Shaping a minibinder for a DUF4157 domain-containing protein

The starting design is a 71-residue minibinder with three helices, modelled against a DUF4157 domain-containing protein from Gammaproteobacteria. All the structures described here, and all the gains, losses and ties, are estimated by computation rather than measured.

Target sequence: MPVEPVTTHPTIPKAAALSAAITQWVEKTNQAFAPHRRSCRKWKAPLAGYFSERFLSQCHYVIVPEIPLPDESLLQSVGIESAFFNHVAGLTLDNTYYLLPSVADALNVHFHELIHVAQWQHLGAVGFVSRYLHEWSAHEYHEMPLERMAYALEAAFLEGCSKIDVPEYVRQRLFSNA

Starting design: NEDLEFVVAVLALMISGPPLEPRREGDKEAERELRELFREFLEQDFSEEEEEEAFAALRRKMLRVFRRAAQ

Computed backbone of the complex, before any changes:
Amino acid sequence: MPVEPVTTHPTIPKAAALSAAITQWVEKTNQAFAPHRRSCRKWKAPLAGYFSERFLSQCHYVIVPEIPLPDESLLQSVGIESAFFNHVAGLTLDNTYYLLPSVADALNVHFHELIHVAQWQHLGAVGFVSRYLHEWSAHEYHEMPLERMAYALEAAFLEGCSKIDVPEYVRQRLFSNA
Amino acid sequence: NEDLEFVVAVLALMISGPPLEPRREGDKEAERELRELFREFLEQDFSEEEEEEAFAALRRKMLRVFRRAAQ
Repeated sequence: MPVEPVTTHPTIPKAAALSAAITQWVEKTNQAFAPHRRSCRKWKAPLAGYFSERFLSQCHYVIVPEIPLPDESLLQSVGIESAFFNHVAGLTLDNTYYLLPSVADALNVHFHELIHVAQWQHLGAVGFVSRYLHEWSAHEYHEMPLERMAYALEAAFLEGCSKIDVPEYVRQRLFSNA
Repeated sequence: NEDLEFVVAVLALMISGPPLEPRREGDKEAERELRELFREFLEQDFSEEEEEEAFAALRRKMLRVFRRAAQ
């Protein structure tokens, strides 16, 4: 009965390898779009009380004709139709989010994506991607805790509920069971 | 690793924000199948030397899902 290989090496978790590869793609994507990014400081007034100016100054967005996708040509080369994949209006990668022109002026969309920026910031890039993949494996999209948090806060914002320090609330909820 | 890159591409696209339009019924079923494949993959325990084959096996299973969805 094998207990352990004689030359044991740590088993590399599959999620960690995937998370690292996705994080590399995130970094490359943000570097490629850096000349086109816009500062989130412009949202200081409409988002006062929710996000500090300091937080917003560290965040960026890019208006793109299409949302960045990893290695689309590889998928096409094996016959996977692009129509199968989700066509989304926004995508947050670390401290930068990407928006289609149709939502570029929608304050609620910026609010939503900034919640994801806070999640990325508190978990770190590898931590966020790892948690997101795990949640995706276990939940339908709208049941994923990370997405539910963003939609719940966005709904409260749209309803005019009392203002809260969003990055601090996110931090507390991400680590409440640690 | 071409198999890892393929899996990364599929998963990143599957976990990119909310869809702009409703999924066709066949596409929703394919997504559920991909989710189950990935859940089973995460439950596997494999060594570093088994990793390449694990990704190759996952790639083959994902391709079968896409081929069925395209019919």

The binder's first helix lies along a largely hydrophobic target surface that includes Leu18, Ile22, Pro70, Leu75 and Leu133. The loop after it runs past target residues His87 to Ala89. The second helix reaches the target's Phe84, Trp136 to Glu140, and Lys14, while the third meets its Leu18, Val78, Ile80 and Phe84. Each mutant is made from the best design so far and compared with it.

What does P18R do in the loop after the first helix? Predicted affinity rises. The binder's proline rested against target Tyr141. Arginine instead lies along target Val109, forms a salt bridge with Glu154 and makes a backbone hydrogen bond with Ala89. Its length and positive charge suit the acidic partner, and unlike proline it has a backbone NH to donate, either of which may contribute. P18R is carried forward.

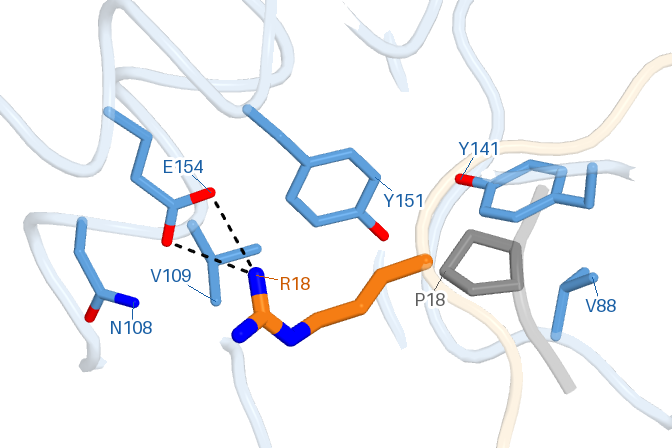
P18R near target Val109, Tyr141 and Glu154, with the old side chain in gray, the new one in orange and target residues in blue. Each close-up shows one of several predicted models, with close polar atoms joined by dashes; some don't hold up in repeat predictions, and the text doesn't count them.

How does F6W + M14S + G17W fare? It ranks far lower and is dropped. Binder positions 6 and 14 keep their partners, but tryptophan at 17 leans on target His87 and Val88 and loses the backbone hydrogen bond that glycine made with target Gly90. A bulky residue may not suit this stretch of loop, though the three changes cannot be judged separately.

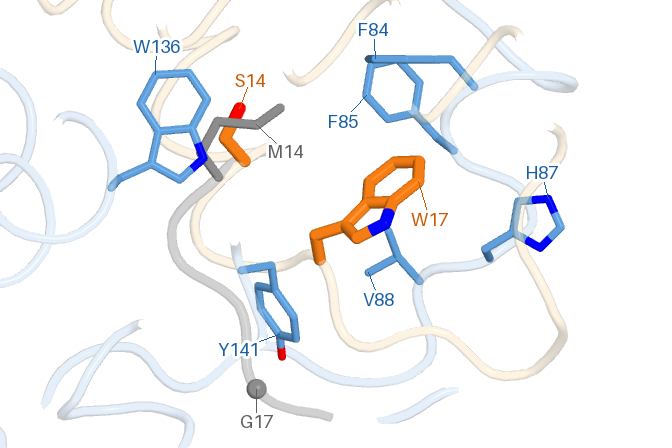
G17W and M14S near target His87, Val88 and Trp136, with the old binder laid onto the new pose.

What happens with E31A, in the second helix? This change is predicted to be very harmful and is not kept. Glutamate and alanine both merely graze target Trp136, so the direct contacts do not explain the result. Farther away, the binder's Leu20 loses touch with target Val88 and Leu100, which may point to an indirect effect on the loop.

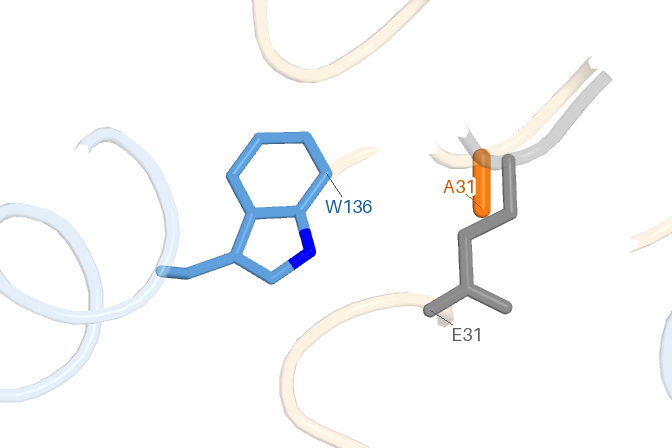
E31A beside target Trp136.

And I15A, at the end of the first helix? Predicted affinity falls, so isoleucine stays. It filled the space among target Ile22, Val129 and Tyr132. Alanine touches Tyr132 and Trp136, and its backbone hydrogen bonds to Tyr132, but it no longer reaches Ile22 or Val129. The likely cost is hydrophobic surface left uncovered.

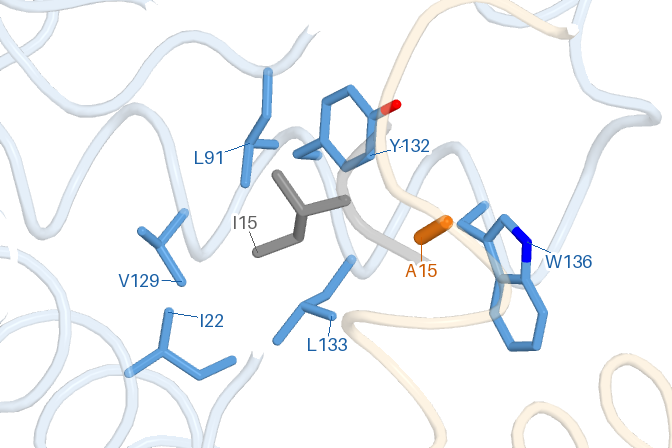
I15A among target Ile22, Val129, Tyr132 and Trp136.

What about the same change within A12I + I15A + S16F? This mutant ranks higher and becomes the best design so far. Isoleucine at binder position 12 puts more nonpolar bulk against target Trp25 and Pro70. At 16, serine touched target Val88 and its backbone bonded to Tyr132, whereas phenylalanine lies against Tyr132 and Leu133. Alanine at 15 again bonds to Tyr132 through its backbone.

Since I15A alone ranks lower, the larger neighbours plausibly make up for the lost bulk, and the small residue may leave them room. Their separate shares are unknown, and all three changes are carried forward.

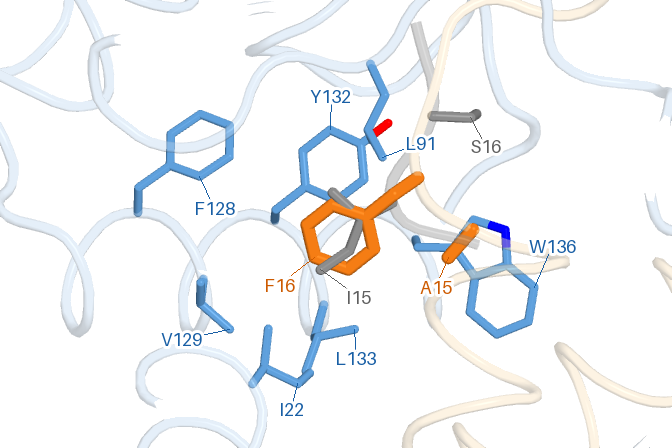
S16F and I15A near target Ile22, Tyr132, Leu133 and Trp136.

How does A30G affect the second helix? It is expected to reduce affinity and is set aside. The binder's alanine only brushed target Phe84, and glycine has no lasting contact with the target. The binder's Leu13 also loses Phe84. Glycine's flexibility tends to destabilize helices, which may matter more than the missing methyl contact.

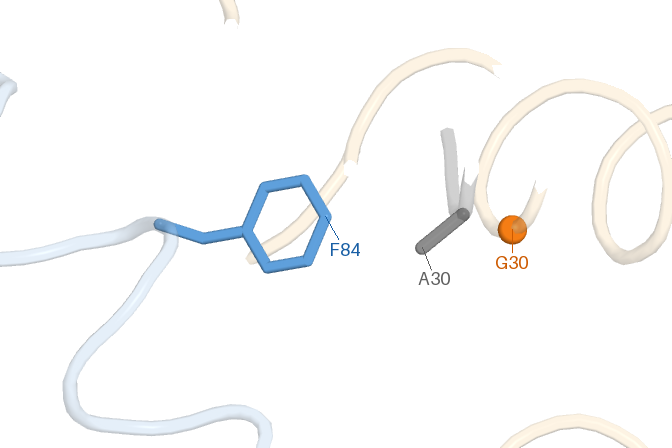
A30G beside target Phe84.

What comes of I12P? Predicted affinity drops sharply, and isoleucine is retained. Proline still meets target Trp25 and Pro70, so a change of partners is not the explanation. It cannot donate a helical backbone hydrogen bond, however, and probably strains the binder's first helix where it lies against the target.

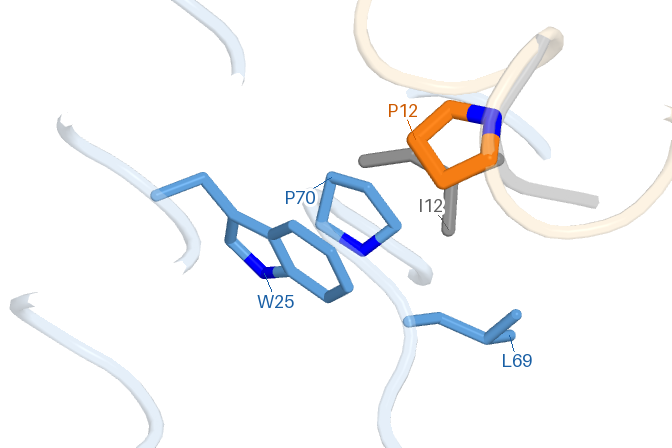
I12P near target Trp25, Leu69 and Pro70.

Does L34F make a difference? It is predicted to be harmless but no real help, and is not adopted. The binder's leucine scarcely reached target Trp136, while phenylalanine settles against it with no other contacts shifting. There seems to be room for a ring, but an extra contact need not bring a better ranking.

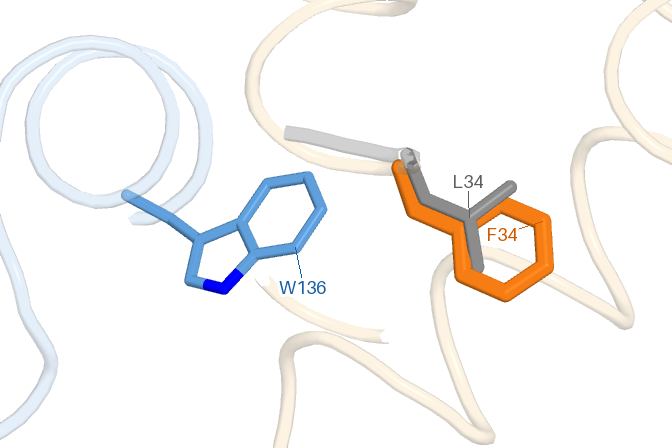
L34F beside target Trp136.

Where does L11D + R24M + F55Y rank? It ranks lower and is discarded. The binder's Leu11 nestled among target Leu18, Leu133 and Trp136, of which aspartate retains only Leu133. Methionine at 24 loses arginine's faint contact with target Ala83 and Phe84, and tyrosine at 55 meets target Leu18 more loosely than phenylalanine did. A charge in a hydrophobic patch is a plausible liability, but this mutant does not isolate it.

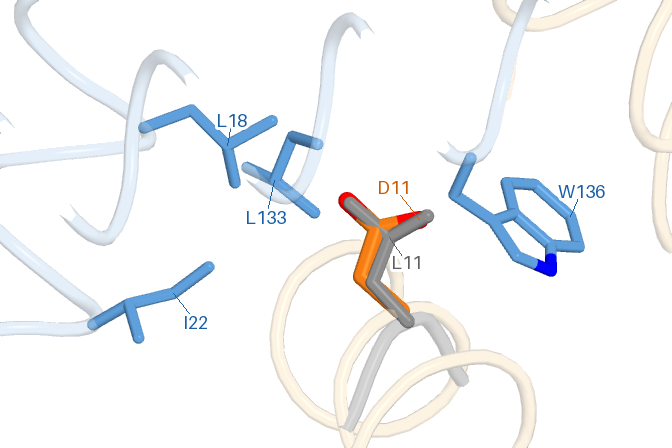
L11D among target Leu18, Ile22, Leu133 and Trp136.

What does R24M do on its own? It is expected to hurt, so arginine remains. This binder loop residue only skimmed target Ala83 and Phe84, and methionine makes no persistent contact. So small a difference hardly explains the outcome, and the arginine may instead support the loop's shape. R24M could therefore account for some or all of the previous mutant's decline.

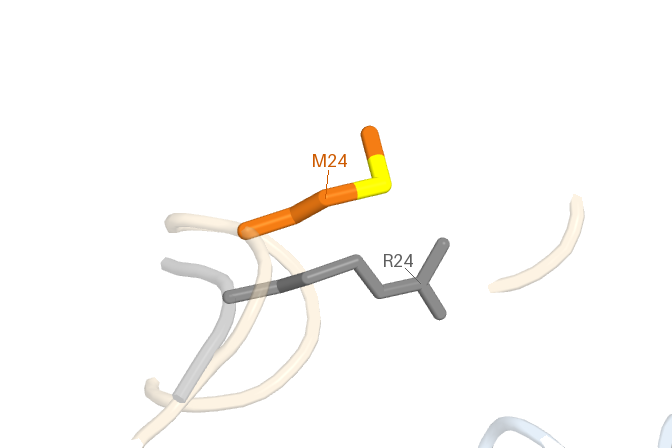
R24M with the old binder laid onto the new pose and no target residue close enough to be drawn.

How does the first helix respond to E5M? Predicted affinity is about unchanged, and the change is not taken up. The binder's glutamate sat near the similarly charged target Asp71. Methionine removes that pairing but only lightly touches target Ala21 and Pro70. The repulsion appears to cost little, perhaps because water screens it.

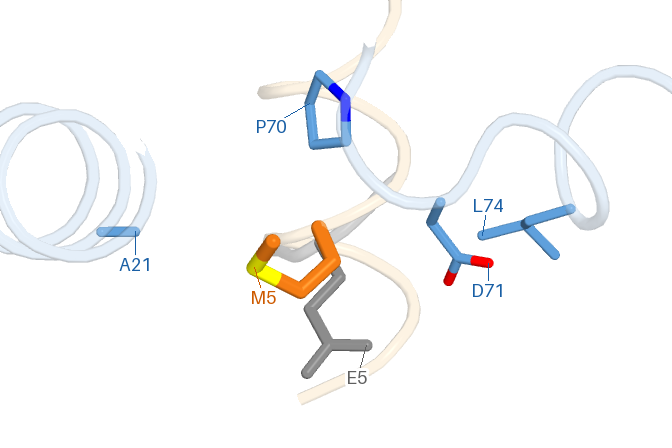
E5M near target Ala21, Pro70 and Asp71.

What is the effect of L11I + R24M + L42M? The combination is expected to reduce affinity and is left behind. Isoleucine at binder position 11 keeps target Leu18 and Leu133 but loses Trp136. Methionine at 42 touches target Ala15, and the backbone hydrogen bond that Leu42 made to target Lys14 disappears. Position 24 again loses its faint contacts, and since R24M ranks lower alone, the other two changes cannot be assigned blame.

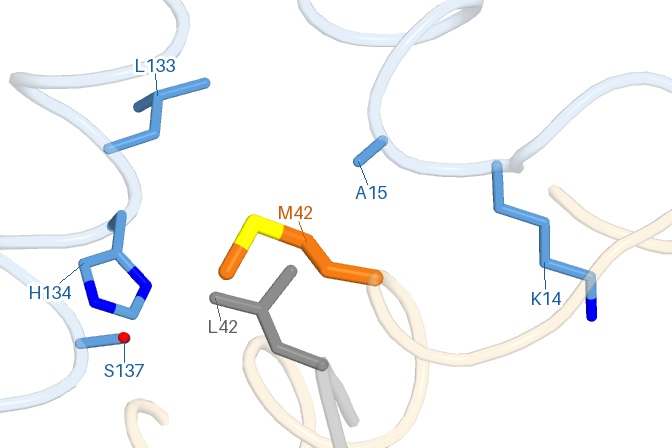
L42M near target Lys14, Ala15 and Ser137.

What about R35N, in the second helix? This mutant ranks lower, and arginine is kept. It stretched across target Trp136, Ser137, His139 and Glu140, forming a salt bridge with the last. Asparagine preserves the hydrogen bonds to the backbone of Trp136 and His139, but gives up the salt bridge and lies against Trp136 alone. Charge and reach both seem to count here.

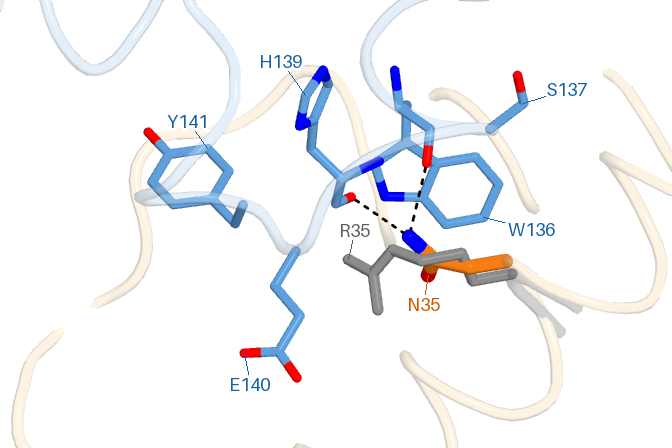
R35N near target Trp136, Ser137, His139 and Glu140.

How does D27Q turn out? It is expected to enhance affinity and is carried forward. The binder's aspartate rested against target Phe84. Glutamine keeps that contact, adds Ala83 and hydrogen bonds to Glu81, which the binder's Ala70 now touches too. A longer, neutral side chain that can donate a hydrogen bond is a sensible match for this acidic target residue.

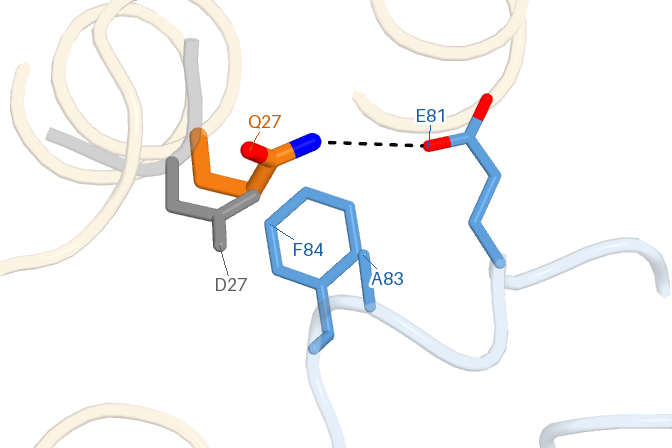
D27Q near target Glu81, Ala83 and Phe84.

What follows from M14F? Predicted affinity falls, so methionine stays. It touched target Phe84, while phenylalanine meets both Phe84 and Phe85 and makes a backbone hydrogen bond to target Asn86. Meanwhile, the binder's Leu13 loses target Phe84 and its Pro19 loses target His87. The rigid ring may win its own contacts by displacing its neighbours.

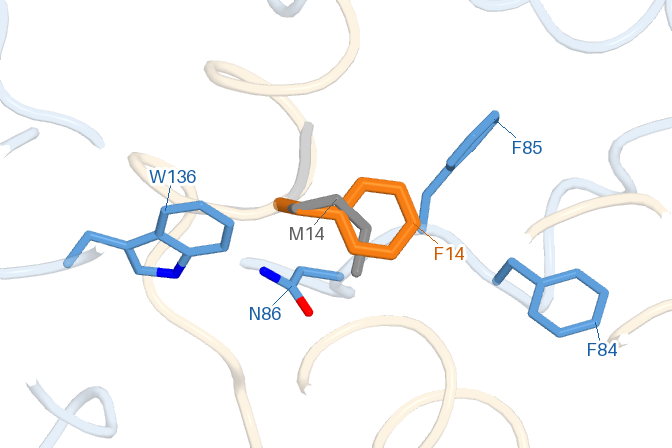
M14F near target Phe84, Phe85 and Asn86.

How does L4V + F46W + S47L compare? It ranks far lower and is not kept. The binder's Leu4 reached target Leu18 and Ala21, whereas the shorter valine just grazes Ala21. Tryptophan at 46 lies against target Lys14 as phenylalanine did, and position 47 has no stable target contact either way. Lost coverage at 4 or a disturbed loop at 46 and 47 could be responsible, but neither is tested separately.

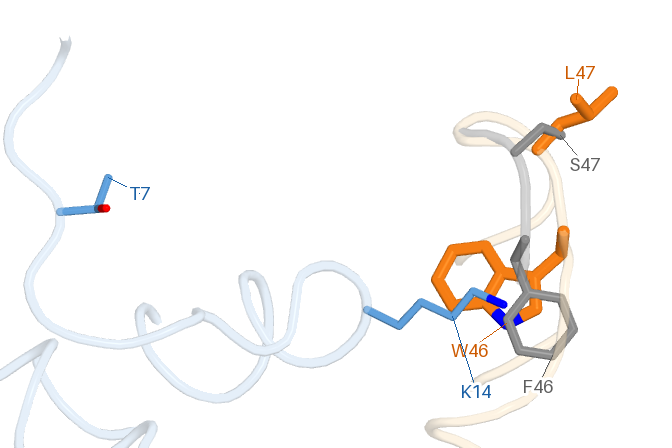
F46W and S47L near target Thr7 and Lys14.

What does E48V + E49H + F66I do in the third helix? It is predicted to be harmful and is dropped. Neither binder glutamate had a regular target partner, and of their replacements only valine brushes the target, at Pro10. Isoleucine at 66 meets target Ile80 and Phe84, just as phenylalanine did. These contacts leave the decline unexplained, though losing the ring or the two surface charges might contribute.

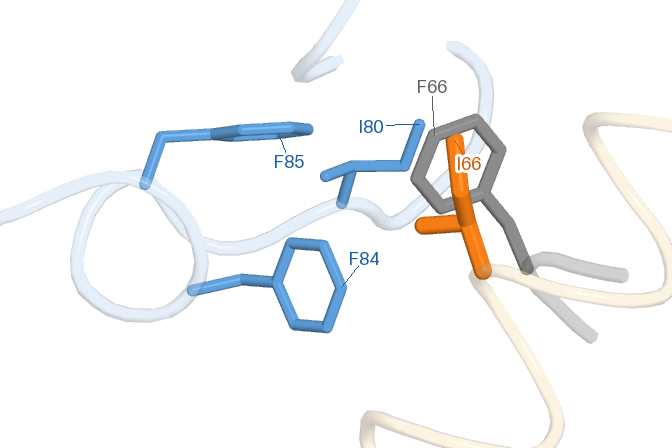
F66I near target Ile80, Phe84 and Phe85.

And R23A + F41L + F66M? Predicted affinity falls steeply, and the mutant is set aside. Alanine at binder position 23 loses arginine's contact with target His87, while leucine at 41 still touches target Lys14. Methionine at 66 keeps target Ile80 but trades Phe84 for Phe85, and the binder's Leu13 and Met14 lose Phe84 as well. Uncovering that ring is a plausible cause, although no single change can be singled out.

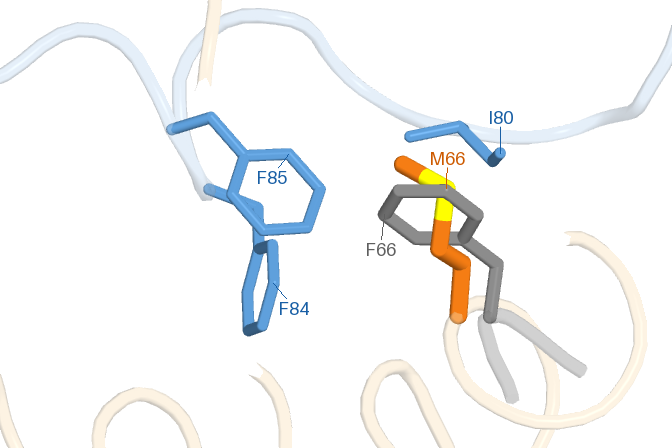
F66M near target Ile80, Phe84 and Phe85.

The best design overall carries A12I + I15A + S16F + P18R + D27Q. It ranks far higher than the starting design, and its interface is predicted with confidence.

Final design: NEDLEFVVAVLILMAFGRPLEPRREGQKEAERELRELFREFLEQDFSEEEEEEAFAALRRKMLRVFRRAAQ

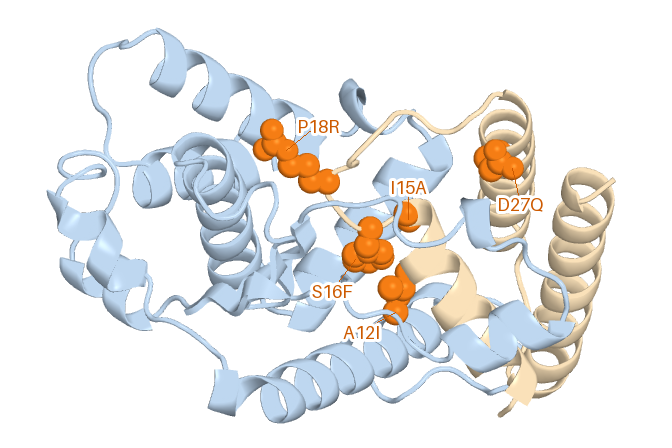
The whole final complex, with the target in pale blue, the binder in pale orange and side chains that differ from the start as orange spheres.

What, then, does this target want from a binder? The predictions favor broad hydrophobic coverage from the first helix and the start of its loop. The binder's Leu11 sits among target Leu18, Leu133 and Trp136, its Ile12 against target Ile22, Trp25 and Pro70, and its Phe16 against target Tyr132 and Leu133. Alanine at 15 is favored only in company with the larger residues at 12 and 16. The binder's Leu13, Met14, Ala30 and Phe66 surround target Phe84, and its Phe38 covers target Leu18, Leu133 and Trp136.

Around these patches, the predictions favor long polar side chains matched to the target's glutamates: binder Arg18 for Glu154, Arg35 for Glu140 and Gln27 for Glu81. They also favor a loop whose backbone bonds to target His87, Ala89 and Gly90, and keeping the binder's Arg24 and Glu31 despite their sparse contacts.

The predictions argue against proline at binder position 12, glycine at 30, phenylalanine at 14 and a short neutral residue at 35. Tryptophan at 17, aspartate at 11 and replacements for Phe66 are suspect too, though they appear only alongside other changes. Adding a ring at 34 or removing the charge at 5 brings no clear predicted gain.